User: The target is a DUF5666 domain-containing protein from a Terriglobia bacterium: MKTVTTLTTVFLGLAVSSFAADFKGFVQDESCSTKPAMKGDAACAKRCIDRGQKAVLVTEDGKIFKLAEQDKIKEHAGHNVTITGKLDGDTISIEKVTM

The starting nanobody, numbered sequentially, is: EVQLQASGGGLVQAGGSLRLSCAASGRTSSIKVTAWFRQAPGKEREFVTAITSNDVMKSYTDSVKGRFTISRDNAKNTVYLEMNSLKPEDTAVYYCATSVELLYAEPDRLEKYNYWGQGTQVTVSS

Backbone model:
Amino acid sequence: MKTVTTLTTVFLGLAVSSFAADFKGFVQDESCSTKPAMKGDAACAKRCIDRGQKAVLVTEDGKIFKLAEQDKIKEHAGHNVTITGKLDGDTISIEKVTM
Amino acid sequence: EVQLQASGGGLVQAGGSLRLSCAASGRTSSIKVTAWFRQAPGKEREFVTAITSNDVMKSYTDSVKGRFTISRDNAKNTVYLEMNSLKPEDTAVYYCATSVELLYAEPDRLEKYNYWGQGTQVTVSS
């Protein structure tokens, strides 16, 4: 009768509220974002995202943020942007994109 | 170790402007995030804004967004908070703090900040 630990359901849904922040970076296709020679390649970014590759945000220091709302970002492929949104793990939920 | 000196507070009428400074000394190369928090009488210390040392992220609490601007001057090891369109509810002691972590997700977590400056009083009269 020492199995009273079943009240561990407190664990679900304890997402720490993150608030929106502005993130600066380059809108790159995911496949090229990991290749140093392709960093900042606007032609590759536009072409590959047009063909269905996912867009990511690549920061100047090389951090890669995934982007939840692909429809909000694909028109910005190959551009430097500021994304306003909430970060969960490495994924930004986009609220606004400005150039 | 890092020492922080916050300054620039004062008394201003509603609609006015102030610029706060947070000058850092010591091991300043370890600083990854600088933030401003504020504490009004009888309230908990609350997050206002943060900037990463690499300029990738800036964050503002909703009540100051569009009115406050955070910036850095690397040559002076100083972070500024430009406060415009001040309201009586902005009245508080403002504290700057720094972290050795980039804090992209949760810049508002007080326990993540390693060093704190003494506060500077901002009073906004109507």
């Amino acid at each position: 009768m020492k199995t009273v630990t079943t009240l561990t359901t407190v664990f679900l849904g304890l997402a720490v509220s993150s608030f929106a922040a502005d993130f600066k970076g380059f809108v790159q296709d995911e496949s090229c974002s990991t290749k140093p020679a392709m960093k900042g390649d606007a032609a590759c970014a536009k072409r590959c995202i047009d063909r269905g590759q996912k867009a990511v945000l690549v920061t100047e220091d090389g951090k890669i943020f995934k982007l939840a709302e692909q429809d909000k970002i694909k028109e910005h492929a190959g551009h430097n942007v500021t994304i306003t949104g909430k970060l969960d793990g490495d994924t930004i939920s986009i609220e606004k994109v400005t150039m | 170790e890092v020492q922080l000196q916050a300054s620039g507070g004062g008394l201003v009428q509603a609609g006015g402007s102030l610029r706060l400074s947070c000058a850092a000394s010591g091991r300043t190369s370890s600083i990854k995030v600088t933030a401003w928090f504020r504490q009004a009488p009888g309230k908990e210390r609350e997050f206002v804004t943060a900037i990463t040392s690499n300029d990738v992220m800036k964050s503002y609490t909703d009540s100051v967004k569009g009115r406050f601007t955070i910036s850095r001057d690397n040559a002076k090891n100083t972070v500024y908070l430009e406060m415009n369109s001040l309201k009586p509810e902005d009245t508080a002691v403002y504290y700057c703090a720094t972290s050795v972590e980039l804090l992209y997700a949760e810049p508002d977590r007080l326990e993540k900040y390693n060093y704190w400056g003494q506060g500077t009083q901002v009073t906004v009269s109507s």

Model: The structures are computer models, and every effect on binding is predicted from their interfaces rather than measured.

User: The opening round is V56R/Y104W/E106I. In CDR2, V56 pairs its backbone with target K24 and rests against target T59. In CDR3, Y104 packs against target F23 and F65 and hydrogen-bonds to target D61, while E106 grazes target V16. How does affinity compare with the start?

Model: Predicted affinity is far lower, so the starting design remains the incumbent. The variant finds no reliable binding position, and no single substitution can be blamed.

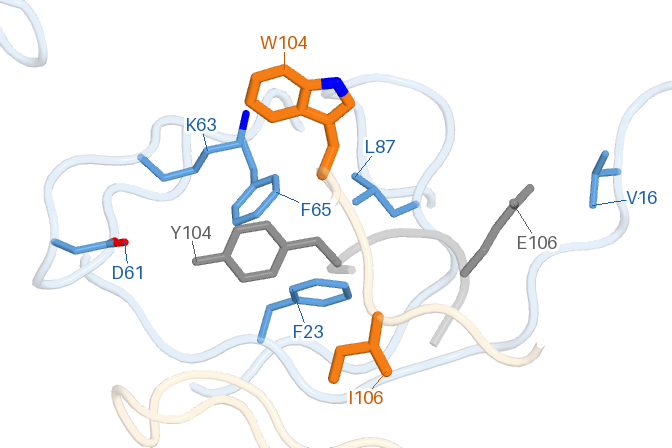
Y104W and E106I on the earlier pose near target V16, F23 and F65, with old side chains gray, new ones orange and target residues blue. Dashes in these pictures mark polar contacts in a single prediction; some don't hold up in repeat predictions, and the text doesn't count them.

User: S59 in CDR2 sits against target A21. Does S59D weaken or strengthen the association?

Model: It greatly weakens the predicted association, leaving no dependable pose. A carboxylate is probably costly to bury beside a nonpolar alanine.

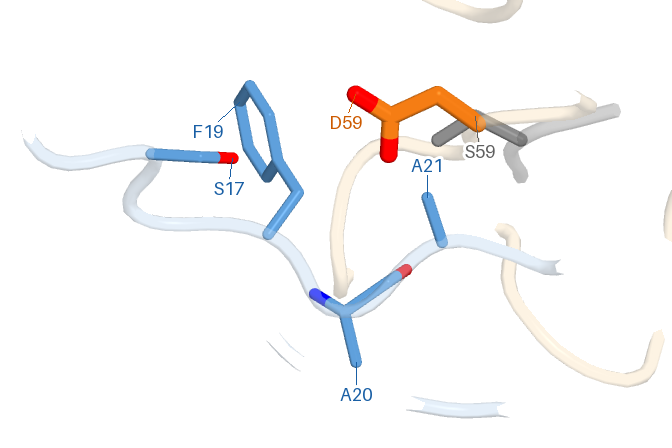
S59D beside target F19, A20 and A21.

User: Is V56W bad news, given the valine's contacts with target K24 and T59?

Model: Yes, predicted binding falls. W56 keeps both contacts, reaches target F65 and hydrogen-bonds to target D61. Binder Y104 picks up target L87 but loses its own bond to D61, so the indole may be competing with the tyrosine.

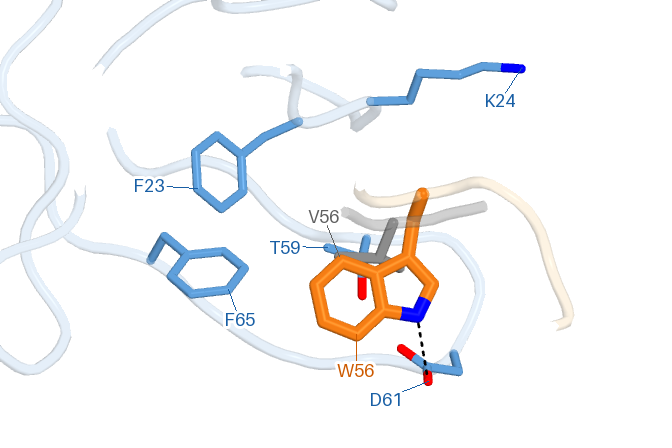
V56W near target T59, D61 and F65, with the old binder laid onto the new pose.

User: In CDR3, A105 brushes target L87, while P107 and D108 lie against target F19. Is A105S/P107A/D108L a gain in affinity?

Model: No, predicted affinity is about unchanged, and the incumbent stays. S105 packs against target L87 and G89, and L108 against F19, but A107 loses steady contact. Elsewhere, binder M57 gains F19 as binder F47 leaves it, binder Y60 pairs backbones with target A20, and binder D62 forms a salt bridge with target K86. Gains and losses may cancel.

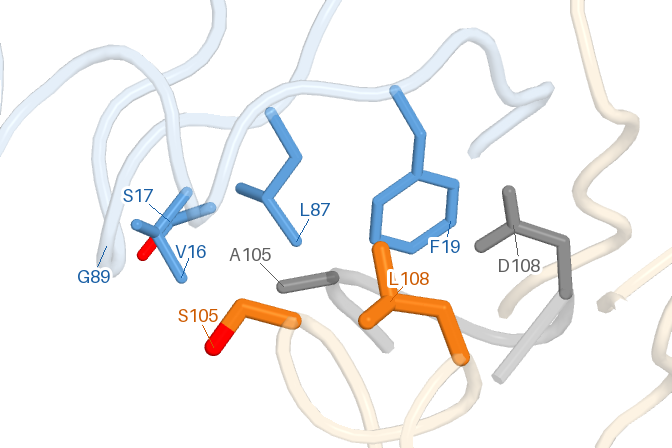
A105S and D108L near target F19, L87 and G89.

User: Evaluate D55R/Y104F/D108T. D55 in CDR2 just reaches target K24, Y104 meets target F23, F65 and D61, and D108 meets target F19.

Model: It probably underperforms the incumbent by a wide margin, with no convincing pose. Placing arginine near a lysine and removing the tyrosine hydroxyl are both plausible costs, but this round cannot separate them.

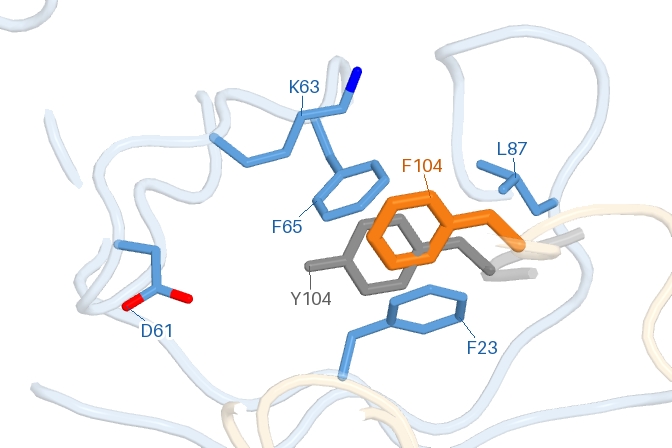
Y104F among target F23, D61 and F65.

User: Imagine changing only E106, which skims target V16. How does affinity compare with E106L?

Model: Predicted affinity is comparable, so the glutamate stays. The leucine makes no lasting target contact, suggesting that this position contributes little.

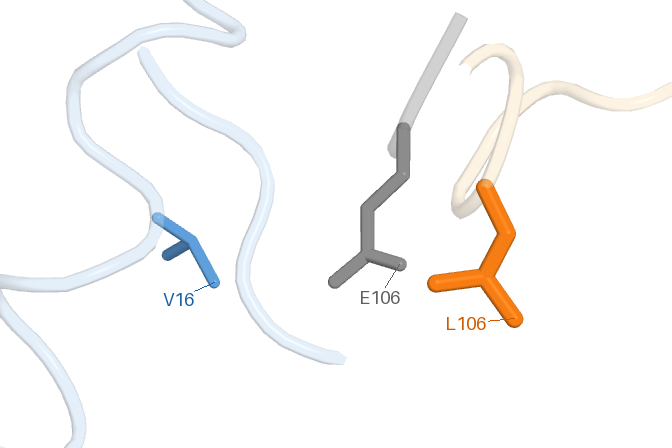
E106L near target V16.

User: M57 in CDR2 nestles against target A21 and F23. Does M57H weaken or strengthen binding?

Model: It sharply weakens predicted binding, and the complex no longer models confidently. Flexible, nonpolar methionine can likely mold itself to this hydrophobic patch in a way that a rigid, polar imidazole cannot.

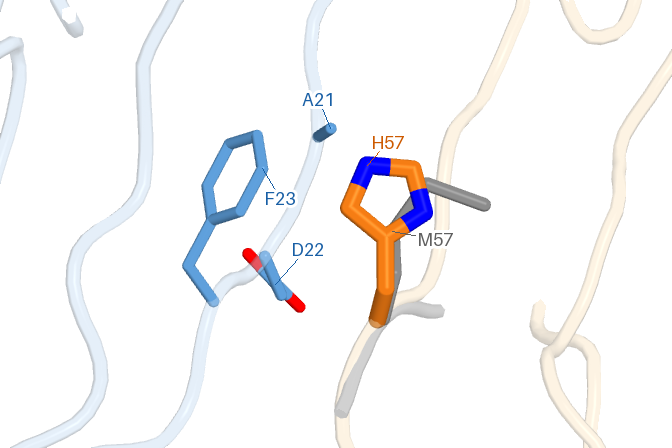
M57H beside target A21, D22 and F23.

User: Is Y104W alone bad news? The tyrosine lies against target F23 and F65, bonded to target D61.

Model: Yes, predicted binding drops, and the pose is uncertain. Tryptophan is aromatic too, but it is bulkier and carries its hydrogen-bond donor elsewhere, so it may be unable to satisfy the phenylalanines and D61 together.

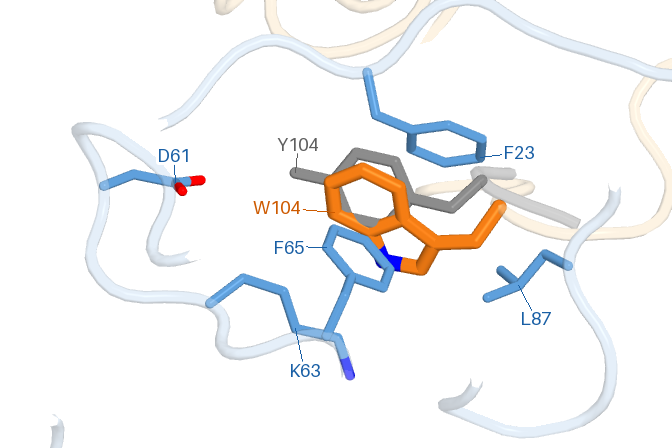
Y104W among target F23, D61 and F65.

User: Is S59Y, replacing the serine against target A21, a gain-of-affinity substitution?

Model: No, it greatly reduces predicted affinity, and no trustworthy pose emerges. Taken with S59D, this suggests a tight spot beside the paired backbones, with little tolerance for bulk or charge.

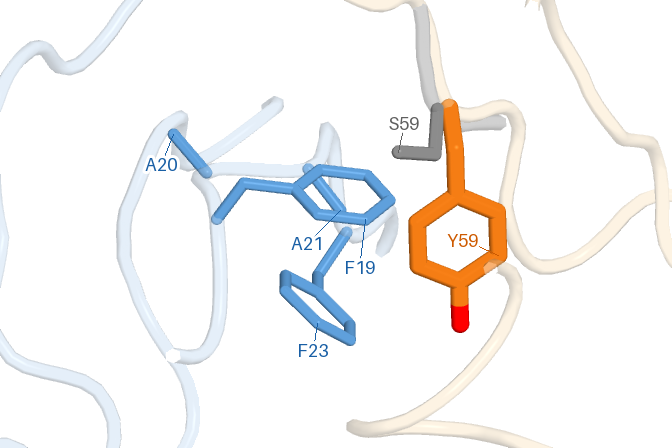
S59Y on the earlier pose, near target F19, A21 and F23.

User: Evaluate Y104Q, at the tyrosine touching target F23, F65 and D61.

Model: It probably falls far short of the incumbent, and its placement is unresolved. Glutamine can donate a hydrogen bond, but the lack of a ring to lay against the phenylalanines is a likely cost.

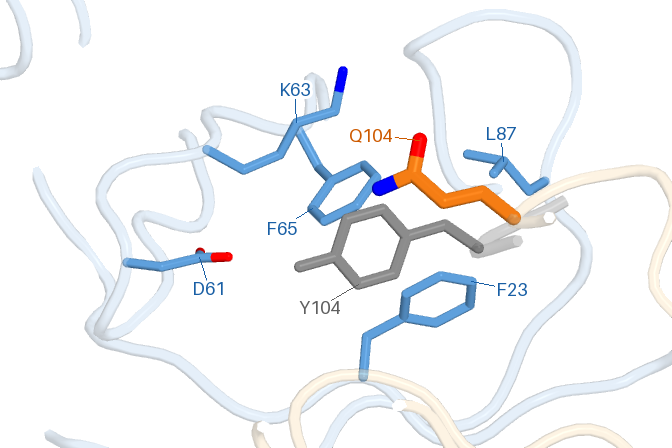
Y104Q near target F23, D61 and F65.

User: Imagine D108L on its own, replacing the aspartate against target F19. How does affinity compare?

Model: Predicted affinity is higher, and this becomes the incumbent. L108 also packs against F19, and a hydrocarbon side chain presumably suits that ring better than a carboxylate. Binder Y60 gains a backbone bond to target A20, which binder K65 also touches. Meanwhile binder F47 leaves F19, and binder N54 loses its bond to target D61. The earlier neutral result with A105S/P107A suggests that this pair offsets the benefit.

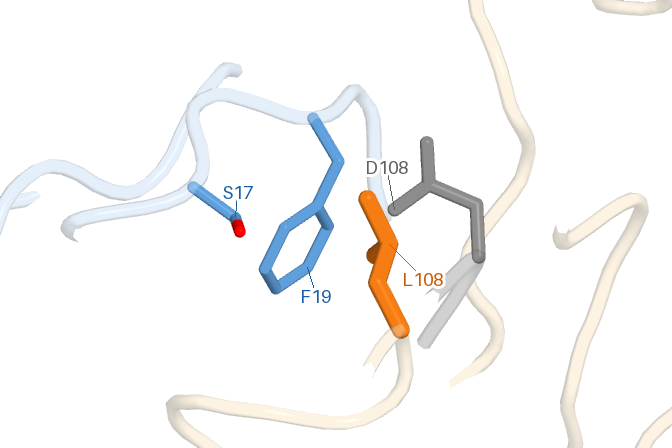
D108L beside target S17 and F19.

User: D55 grazes target K24, and P107 rests on target F19. Y104 now packs against target D61, K63 and F65, still bonded to D61. Does D55L/Y104F/P107F weaken or strengthen the association?

Model: It weakens the predicted association. L55 still grazes K24, F104 contacts target F23, K63, F65 and L87, and F107 covers target F19 and A21. The binder's F47 and N54 contacts return, and its S59 trades F19 for a bond to the target A20 backbone, while its Y60 and K65 let go of A20. Phenylalanine cannot make the tyrosine's bond to D61, which may matter, though that effect is not isolated.

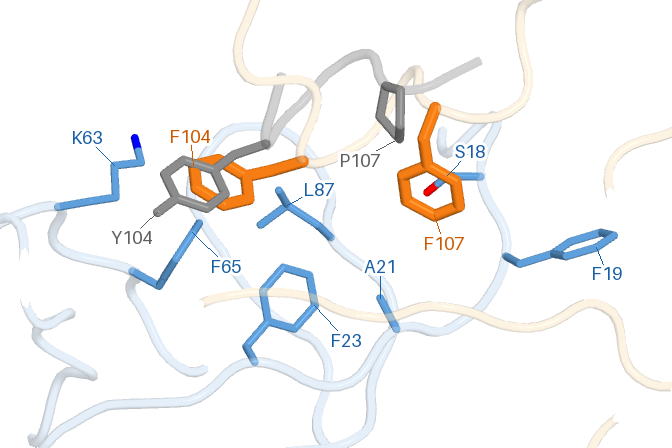
Y104F and P107F near target F19, A21, F23 and F65.

User: In CDR3, V100 has no stable target contact, L102 brushes target D61, and L108 lies on target F19. Is V100D/L102Y/L108F bad news?

Model: It is predicted to be neither good nor bad, and the incumbent stays. D100 and Y102 add no contact, while F108 touches target V16 as well as F19. Binder Y104 regains target F23, and the F47 and N54 contacts return, but binder S59 leaves F19 and binder Y60 and K65 leave target A20. Another hydrophobic residue seems acceptable at 108.

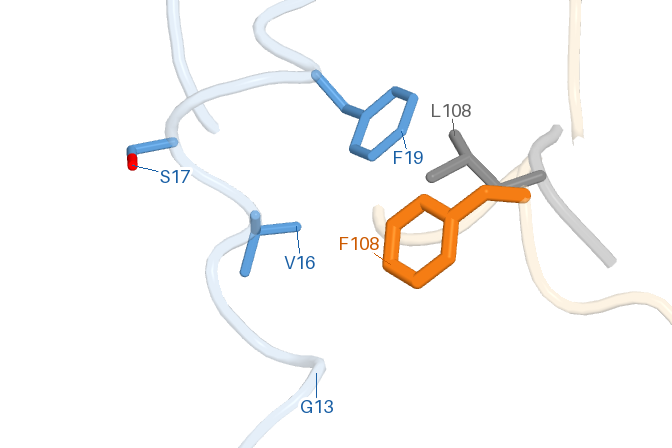
L108F near target V16 and F19.

User: Is P107Y, at the proline resting on target F19, a gain-of-affinity substitution?

Model: No, predicted affinity is essentially unchanged, so proline stays. Y107 only skims target F19 and A21. Binder F47 and T61 meet F19 and binder N54 bonds to target D61, while the incumbent's S59, Y60 and K65 contacts with F19 and A20 disappear. The larger ring seems to rearrange contacts without net benefit.

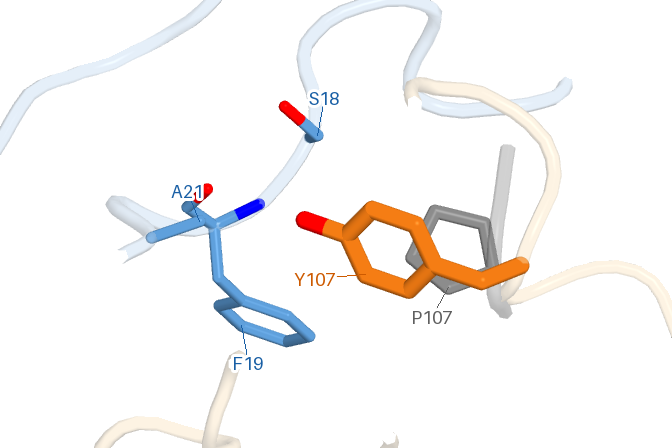
P107Y near target F19 and A21, with the old binder laid onto the new pose.

User: Evaluate Y104N, where the tyrosine bonds to target D61 and leans on target K63 and F65.

Model: It probably does much worse than the incumbent, and the model cannot place it with confidence. Asparagine is likely too short and polar to cover F65 while reaching D61.

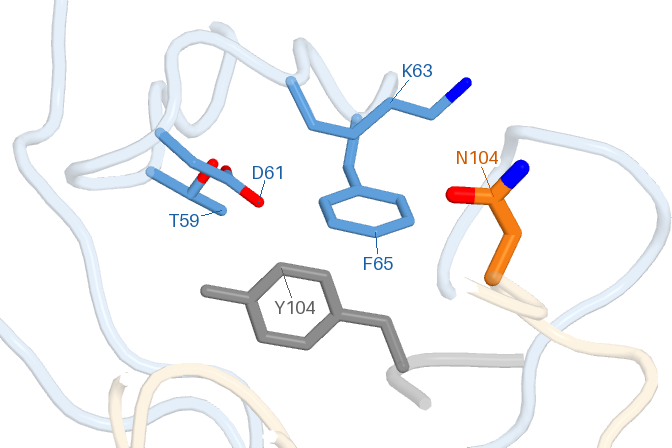
Y104N near target D61, K63 and F65.

User: M57 packs against target A21 and F23, K58 pairs backbones with target D22, and L108 covers target F19. How does affinity compare with M57E/K58E/L108E?

Model: Predicted affinity is far lower, with no credible pose. Two carboxylates replace hydrophobic contacts and the third sits by acidic D22, so any or all could be responsible.

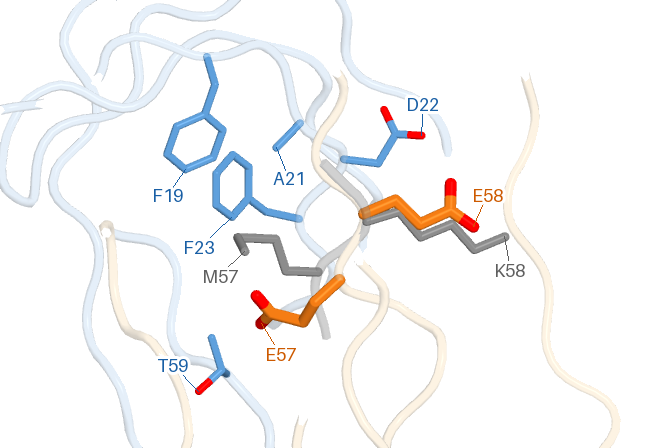
M57E and K58E on the earlier pose, near target A21, D22 and F23.

User: Does Y104E, replacing the ring against target D61, K63 and F65, weaken or strengthen binding?

Model: It weakens predicted binding severely, and no pose is well supported. Glutamate might pair with K63, but it gives up the ring and probably repels D61.

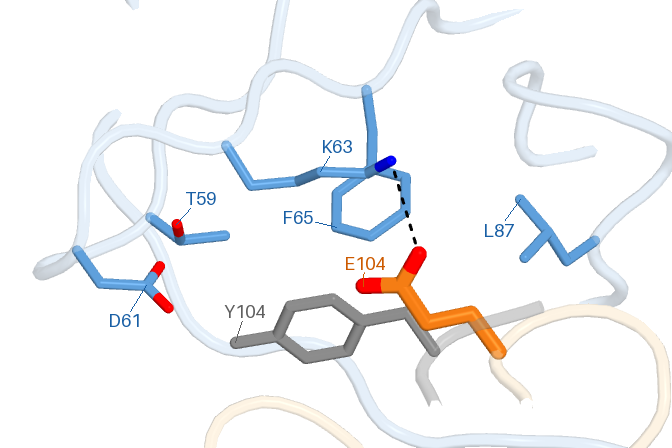
Y104E near target D61, K63 and F65.

User: A105 makes only glancing contact with target F19 and L87. Is A105Q bad news?

Model: No, it is good news for predicted binding, and the variant becomes the incumbent, keeping D108L. Q105 hydrogen-bonds to the backbone of target G89. Its length probably lets the amide reach a loop that alanine cannot engage.

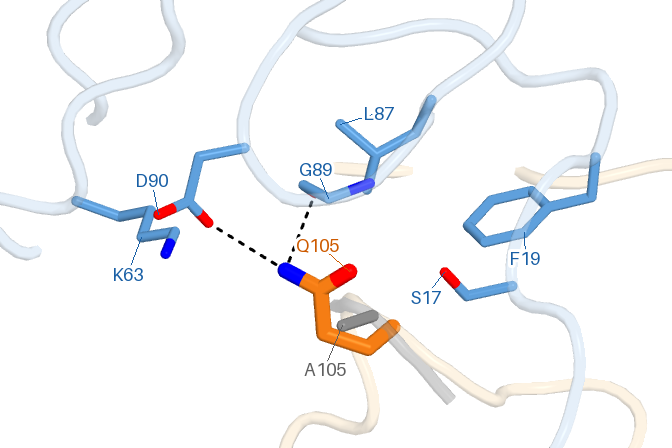
A105Q near target L87, G89 and D90.

User: K58 pairs backbones with target D22, L102 grazes target D61, and K112 in CDR3 has no persistent target contact. Is K58R/L102I/K112L a gain in affinity?

Model: Yes, predicted affinity improves, and all three are carried forward. R58 keeps the backbone bond, though its charge lies near the similarly positive target K24. I102 still just grazes D61, and L112 stays clear of the target. These contacts do not explain the gain, and no one substitution can take the credit.

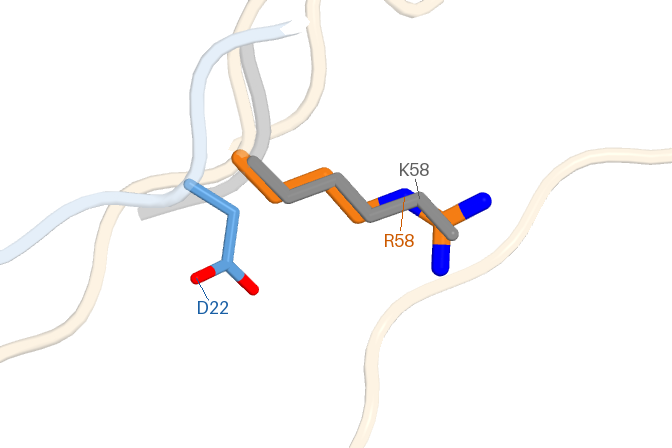
K58R beside target D22.

User: Which design comes out best overall?

Model: The one carrying K58R/L102I/A105Q/D108L/K112L, which has a confidently modelled interface and far better predicted binding than the start: EVQLQASGGGLVQAGGSLRLSCAASGRTSSIKVTAWFRQAPGKEREFVTAITSNDVMRSYTDSVKGRFTISRDNAKNTVYLEMNSLKPEDTAVYYCATSVEILYQEPLRLELYNYWGQGTQVTVSS

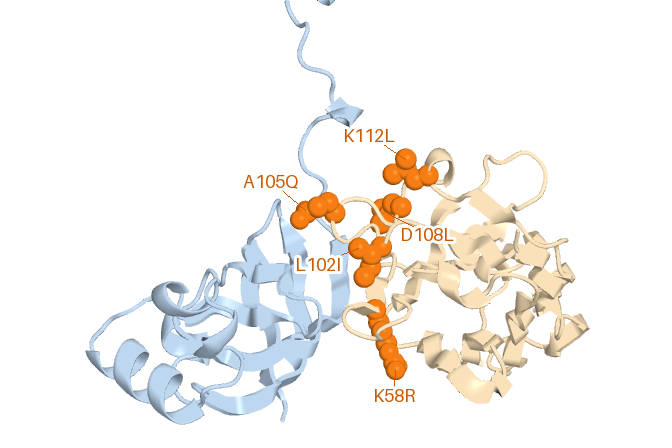
The final complex, with the target pale blue, the binder pale orange and side chains that differ from the start as orange spheres.

User: What does this target want from a binder?

Model: The predictions favor a binder that lies along the target's strand from F19 to K24, with backbone bonds from binder V56, R58 and Y60 to target K24, D22 and A20. Along that stretch they favor valine over tryptophan at 56, flexible nonpolar methionine at 57 against target F19, A21 and F23, and a small serine at 59. Salt bridges from binder D55 to target K24 and binder K65 to target E95 also appear in the final model, though neither is tested alone.

In CDR3, they favor tyrosine at 104, whose ring packs against target K63 and F65 while its hydroxyl bonds to target D61. Every variant replacing it is predicted to bind worse. Position 105 suits glutamine, which ends up bonded to target G89 and D90, and 108 suits a hydrophobic residue such as leucine, joining P107 on target F19. Positions 106 and 107 tolerate the single substitutions tried, without benefit.

The predictions argue against polar or charged residues at 57, bulk or negative charge at 59, a carboxylate against target F19, and enlarging side chains merely to collect more contacts.